# Reading the interface between a minibinder and ClpS

The starting design is a 91-residue minibinder that rests its second and third helices against a largely helical face of its target, the ATP-dependent Clp protease adapter protein ClpS. Every structure and outcome here is computed rather than measured, so treat each as plausible but unverified.

Target sequence: MSDNDIVLKPKTKTKPKVDRPKLYKIILVNDDYTPREFVVMVLKAVFRMDEDTCYRVMMTAHKLGSCVVMVCARDIAETKAQEAIDLAKSADFPLMFTTEPEE

Starting binder sequence: SDEATRGMPAGEAMFYLVMHNPAMQLLLRMIAEGDEDFYNFFKFIAEQMMKKAVREAKSEEAKREIREAHEEVLEEAERIYLEGEARKAAQ

On binder helix 2, Ala23, Leu26 and Leu27 cover target Val46, Glu83 and Leu87. On helix 3, binder Phe38 lies against target Met41, Lys44 and Ala45, while binder Phe41, Phe44 and Ile45 gather around the target's own Phe38. Farther along, binder Gln48 and Met49 meet target Ala91 and Ser90. Each mutant is built from and compared with the current lead, initially this design.

## Around target Leu87 and Val46

Q: Would you expect Leu26 to Ile, together with Leu27 to Arg, to loosen the binder's hold?

A: Yes, the predicted hold loosens greatly. These helix 2 leucines cover target Val46 and Leu87, respectively, and the mutant cannot be placed reliably on ClpS. A charge facing nonpolar Leu87 could be costly, as could isoleucine's branching near the backbone, but the two effects cannot be separated.

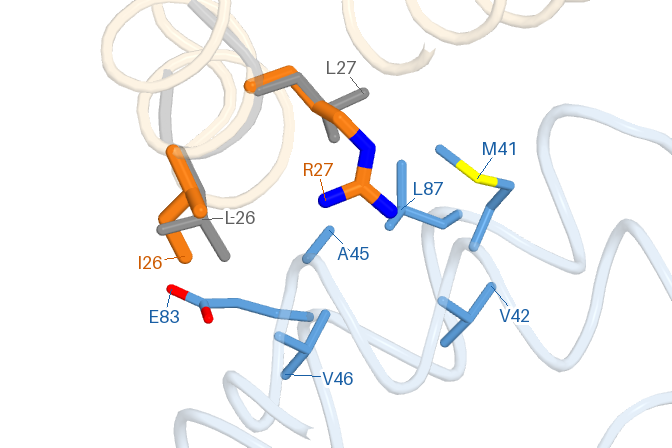
Leu26 to Ile and Leu27 to Arg are overlaid on the lead's pose near target Val46 and Leu87, with old side chains gray, new ones orange and target residues blue. These views use one predicted model apiece and draw its polar contacts as dashes; only those that persist from model to model count as bonds in the text.

Q: Is Ile45 to Asn, on binder helix 3, affinity-enhancing, affinity-reducing or neutral?

A: Affinity-reducing, by prediction. Isoleucine sits against target Phe38 and Ser90, whereas asparagine only grazes Phe38, Leu87 and Ala91. A polar amide is probably a poor substitute for hydrocarbon beside that aromatic ring.

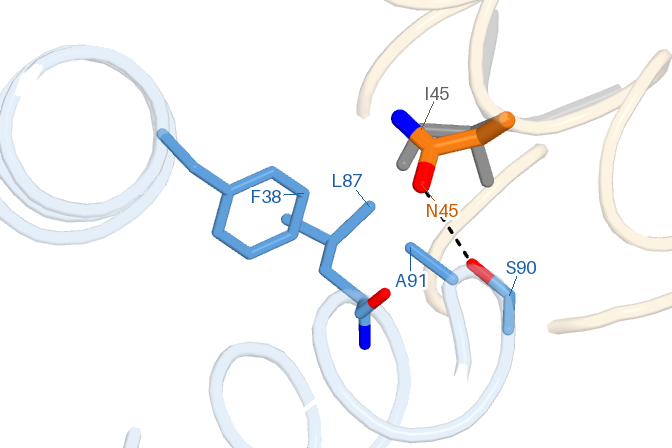
Ile45 to Asn is shown with target Phe38, Leu87, Ser90 and Ala91.

Q: What consequence do Ala23 to Leu and Asp37 to Ala have together?

A: Predicted binding becomes weaker. On helix 2, Leu23 keeps alanine's contacts with target Glu83 and Leu87 and adds Asp86. Binder Phe41 also reaches Leu87, while position 37 on helix 3 only brushes target Met41 either way. The added contacts do not explain the loss, and neither mutation can be blamed alone.

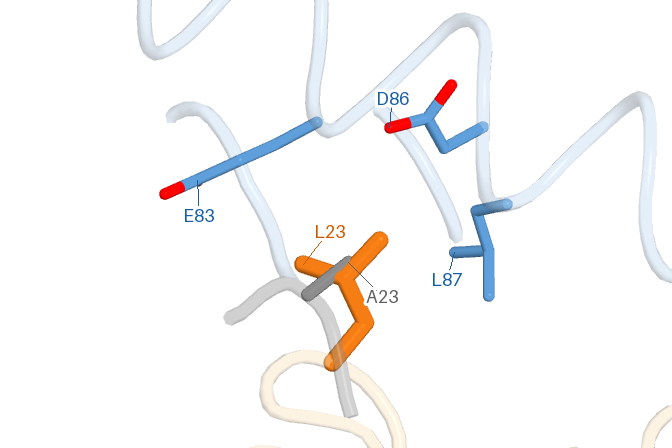
Ala23 to Leu appears beside target Glu83, Asp86 and Leu87.

Q: Does the Ala23 to Arg mutant hold the target as well as the current lead?

A: No, it is expected to hold far less well. Alanine's methyl group fits against target Glu83 and Leu87, but with arginine no dependable arrangement emerges. Although an acidic partner is nearby, there may be too little room for so long a side chain.

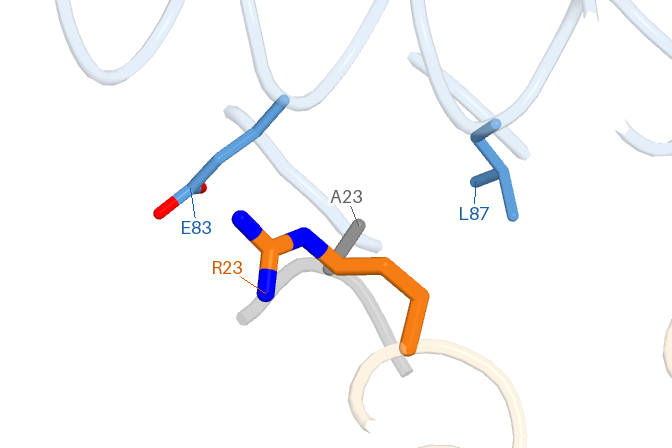
Ala23 to Arg is drawn with target Glu83 and Leu87.

Q: Which better describes the Leu26 to Asp mutant, a stronger binder or a weaker one?

A: A weaker one, as modelled. Leucine's contact with target Val46 gives way to a carboxylate near target Glu83. Lost nonpolar contact and repulsion between negative charges probably both contribute.

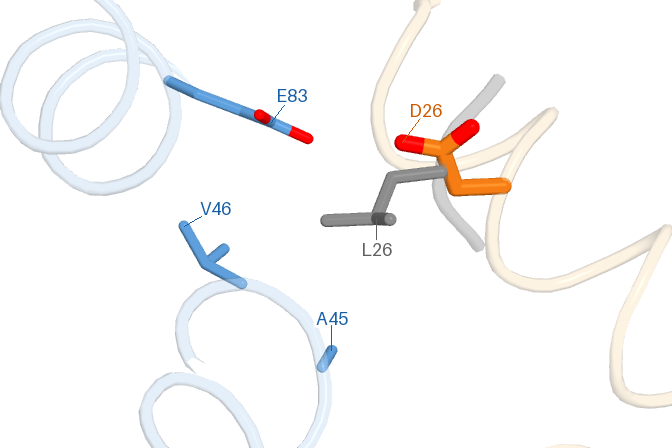
Leu26 to Asp is shown near target Ala45, Val46 and Glu83.

## From target Ser90 to Phe93

Q: If the current lead acquires Met24 to Trp and Gln48 to Trp, which way does binding move?

A: Sharply downward, in the prediction. In the lead, Met24 on helix 2 skims target Leu87, and Gln48 on helix 3 rests on target Ala91. With both bulky rings present, the binder's placement is too uncertain to assign new contacts.

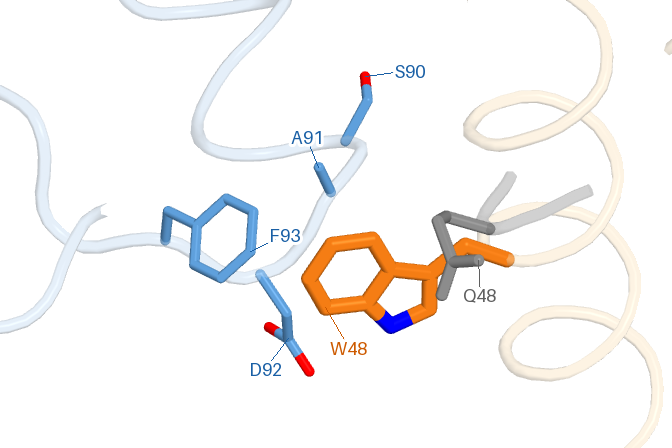
Gln48 to Trp is overlaid on the lead's pose beside target Ser90, Ala91, Asp92 and Phe93.

Q: Would you expect Met24 to Trp alone to loosen the hold?

A: Yes, the computed hold loosens. Tryptophan trades methionine's faint contact with target Leu87 for a place against Ser90, including a hydrogen bond, so the contacts leave the decline unexplained. Since the double mutant fares worse, Gln48 to Trp probably adds harm in that pairing.

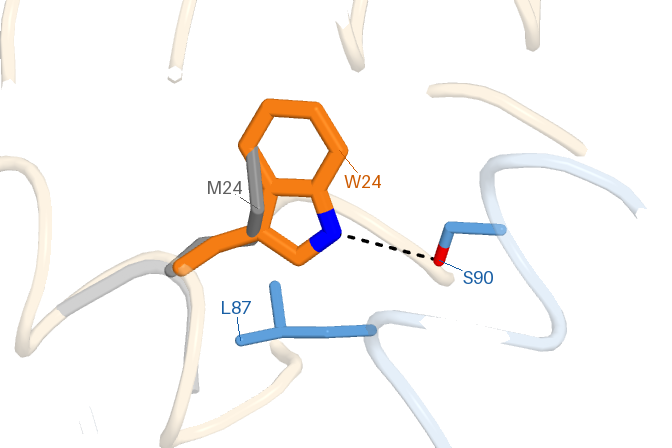
Met24 to Trp appears with target Leu87 and Ser90.

Q: How would you classify Phe44 to His on binder helix 3: enhancing, reducing or neutral?

A: It strongly reduces predicted affinity. Phenylalanine nestles against target Phe38 and Phe93, while histidine keeps no consistent contact. Both side chains are aromatic, but this cluster seems to need the larger, less polar ring.

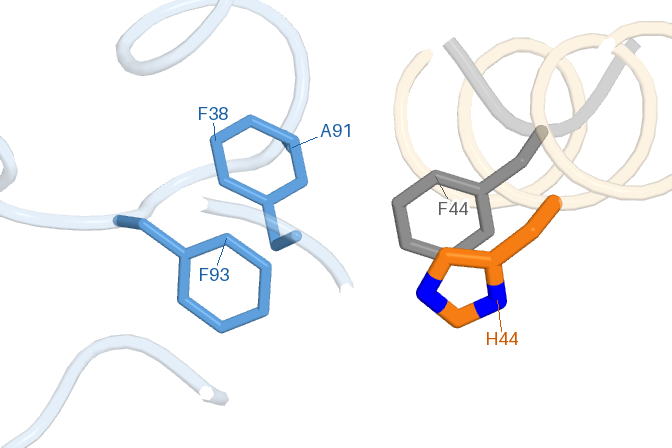
Phe44 to His is drawn with target Phe38, Ala91 and Phe93.

## The rim near target Arg48

Q: What does Met30 to Arg, on binder helix 2, do to binding?

A: Predicted binding becomes much stronger, and this mutant is now the current lead. Methionine hardly reaches target Arg48. Arginine lies against it and hydrogen-bonds to the backbone of target Lys44 and Ala45. Backbone carbonyls near a helix end are good acceptors for arginine, and these bonds apparently outweigh having positive charges close together.

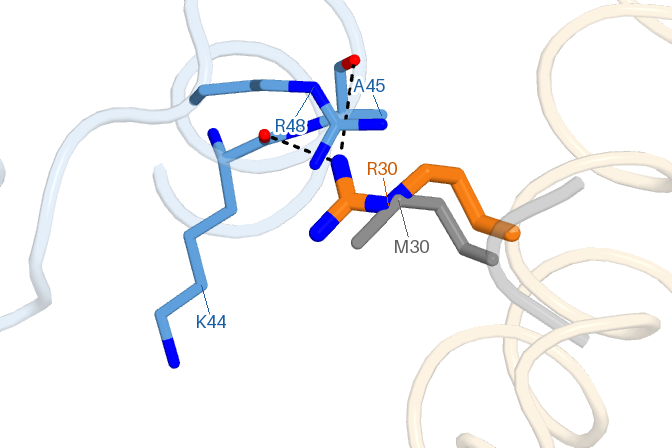
Met30 to Arg is shown with target Lys44, Ala45 and Arg48.

Q: With Leu26 to Tyr, does the binder still hold on as well?

A: No, its modelled hold is far poorer. Tyrosine meets target Ala45 and Arg48 instead of Val46. Binder Ala23 loses target Glu83, Leu27 loses target Leu87, and Arg30 loses its bond to the target's Ala45 backbone. The large ring plausibly disturbs the seating of helix 2.

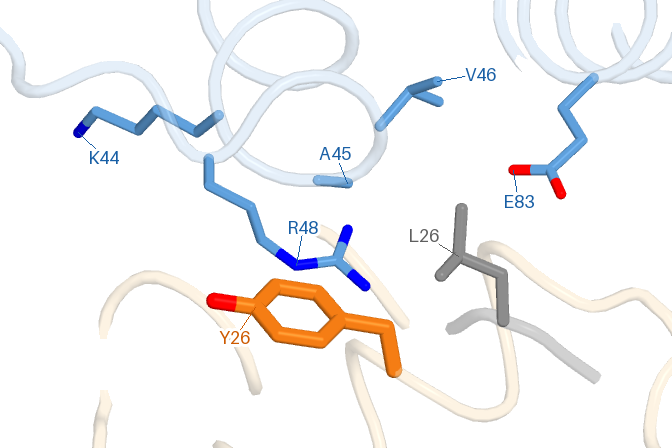
Leu26 to Tyr appears among target Ala45, Val46, Arg48 and Glu83.

## Along the target helix from Phe38 to Ala45

Q: Does Phe41 to Leu, on binder helix 3, make a stronger binder or a weaker one?

A: A stronger one, by prediction, and it becomes the current lead. Leucine keeps the contacts with target Phe38 and Met41 and adds Val42, perhaps because it fits where a flat ring cannot. The pose shifts: binder Ala23 moves from target Glu83 to Asp86, binder Asp35 forms a salt bridge with target Arg48, and binder Asp37 meets target Ala45. In exchange, binder Leu26 leaves target Val46, and Arg30 gives up its bond to the target's Ala45 backbone.

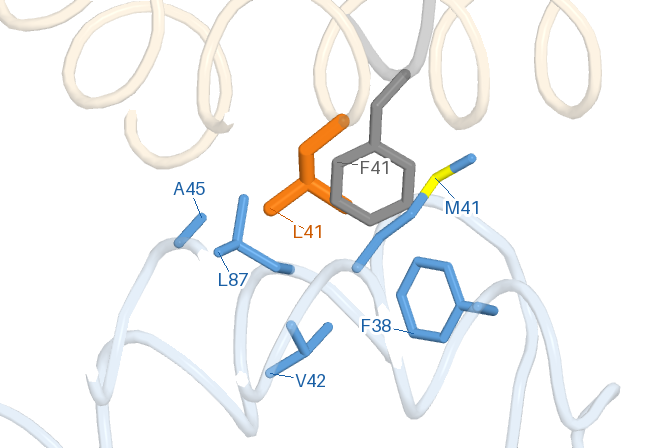
Phe41 to Leu is drawn with target Phe38, Met41, Val42, Ala45 and Leu87.

Q: Suppose the current lead acquires Asp37 to Trp. Where does binding go?

A: Steeply downward, as computed. Both side chains lie against target Lys44 and Ala45, and binder Asn21 even gains a hydrogen bond to target Ser90, so the contacts offer little explanation. A small acid may simply suit the neighborhood of a lysine better.

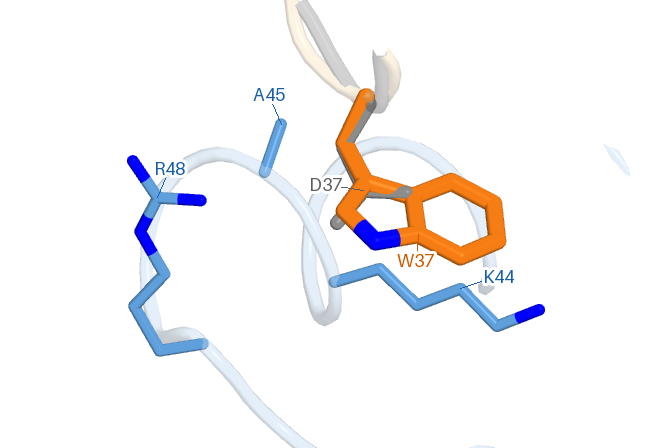
Asp37 to Trp is shown beside target Lys44, Ala45 and Arg48.

Q: Would you expect Leu41 to Met to loosen the binder's grip?

A: Yes, the predicted grip is much looser. Methionine retains target Met41 and Val42 but exchanges Phe38 for Leu87. Of the side chains tried here, only leucine engages target Phe38 and Val42 together, suggesting that shape matters beyond hydrophobicity.

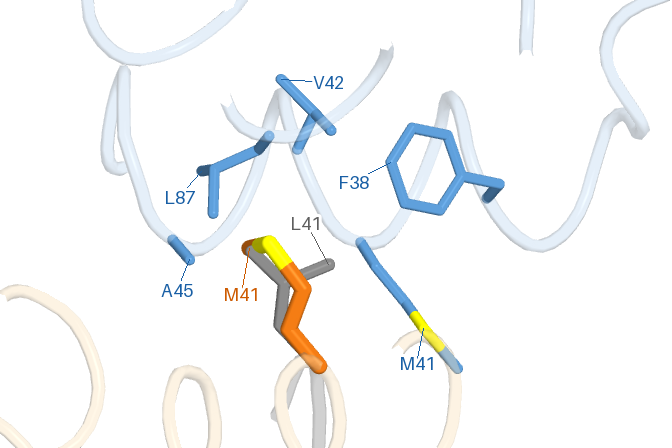
Leu41 to Met appears with target Phe38, Met41, Val42 and Leu87.

## Binder helices 3 and 4

Q: Does Glu72 to Arg, on binder helix 4, enhance affinity, reduce it or leave it alone?

A: It is predicted to be roughly neutral and is not carried forward. Neither side chain makes lasting contact with ClpS, which probably explains why reversing the charge matters so little.

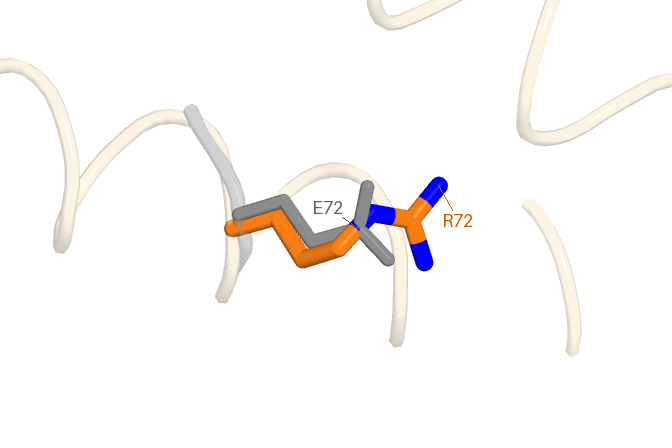
Glu72 to Arg is shown with no target residue close enough to draw.

Q: What follows from combining Phe38 to Ser and Ile45 to Val on binder helix 3?

A: Computed binding becomes stronger, and both mutations enter the current lead. Binder Phe38 rests on target Ala45, whereas serine only skirts Ala45 and Arg48. Valine keeps isoleucine's contacts with target Ser90 and Ala91 but drops Phe38 and Leu87.

Elsewhere, binder Arg30 gains a salt bridge to target Glu83, Asn21 a hydrogen bond to target Ser90, and Leu41 a contact with target Ala45, while binder Lys52 loses its salt bridge to target Asp92. Smaller side chains may let the helices settle differently, though neither mutation can take the credit alone.

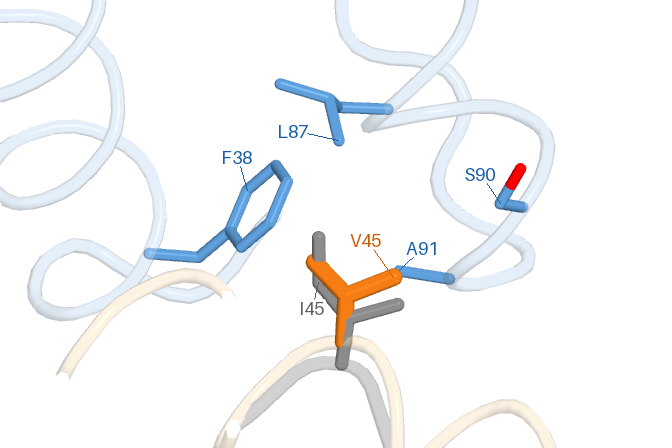
Ile45 to Val is drawn with target Phe38, Leu87, Ser90 and Ala91.

Q: Does the binder hold on as well after Asn40 to Val?

A: Yes, about as well by prediction, and the current lead stays unchanged. At this helix 3 position, asparagine grazes target Met41 and valine makes fuller contact. That nonpolar pairing looks reasonable, yet brings no evident benefit.

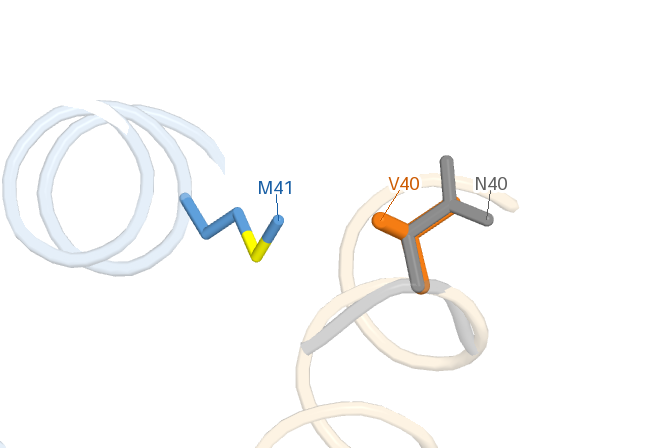
Asn40 to Val appears beside target Met41.

## The whole interface

The best design overall carries Met30 to Arg, Phe38 to Ser, Phe41 to Leu and Ile45 to Val. Its interface is modelled with confidence, and it is predicted to bind far better than the start.

Final binder sequence: SDEATRGMPAGEAMFYLVMHNPAMQLLLRRIAEGDEDSYNLFKFVAEQMMKKAVREAKSEEAKREIREAHEEVLEEAERIYLEGEARKAAQ

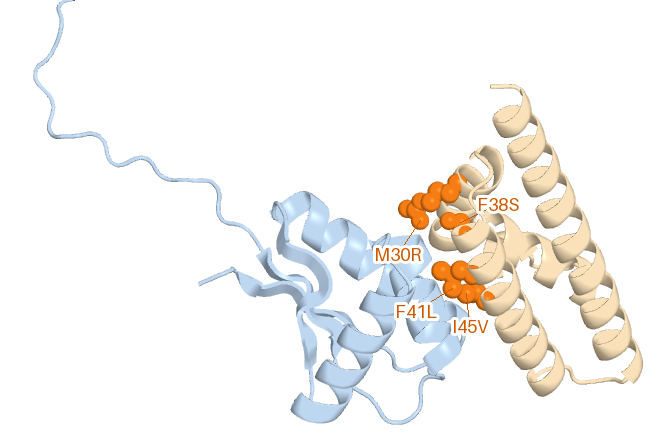
The final complex shows ClpS in pale blue and the binder in pale orange, with side chains that differ from the start as orange spheres.

The predictions favor a closely fitted nonpolar center. On binder helix 3, that means leucine at 41 against target Phe38, Met41, Val42 and Ala45, phenylalanine at 44 against target Phe38 and Phe93, and a branched nonpolar residue at 45, with Gln48 and Met49 extending the contact. On helix 2, they favor small Ala23 and Leu27 over target Leu87, with leucine retained at 26.

Around that center, they favor complementary polar groups: binder Arg30 with target Glu83, binder Asp35 with target Arg48, binder Arg55 with target Asp92, and binder Asn21 with target Ser90. They disfavor arginine at binder position 23, aspartate or tyrosine at 26, tryptophan at 24 or 37, methionine at 41, and polar replacements at 44 or 45. In these models, the fit and chemistry of a side chain matter more than how much of ClpS it touches.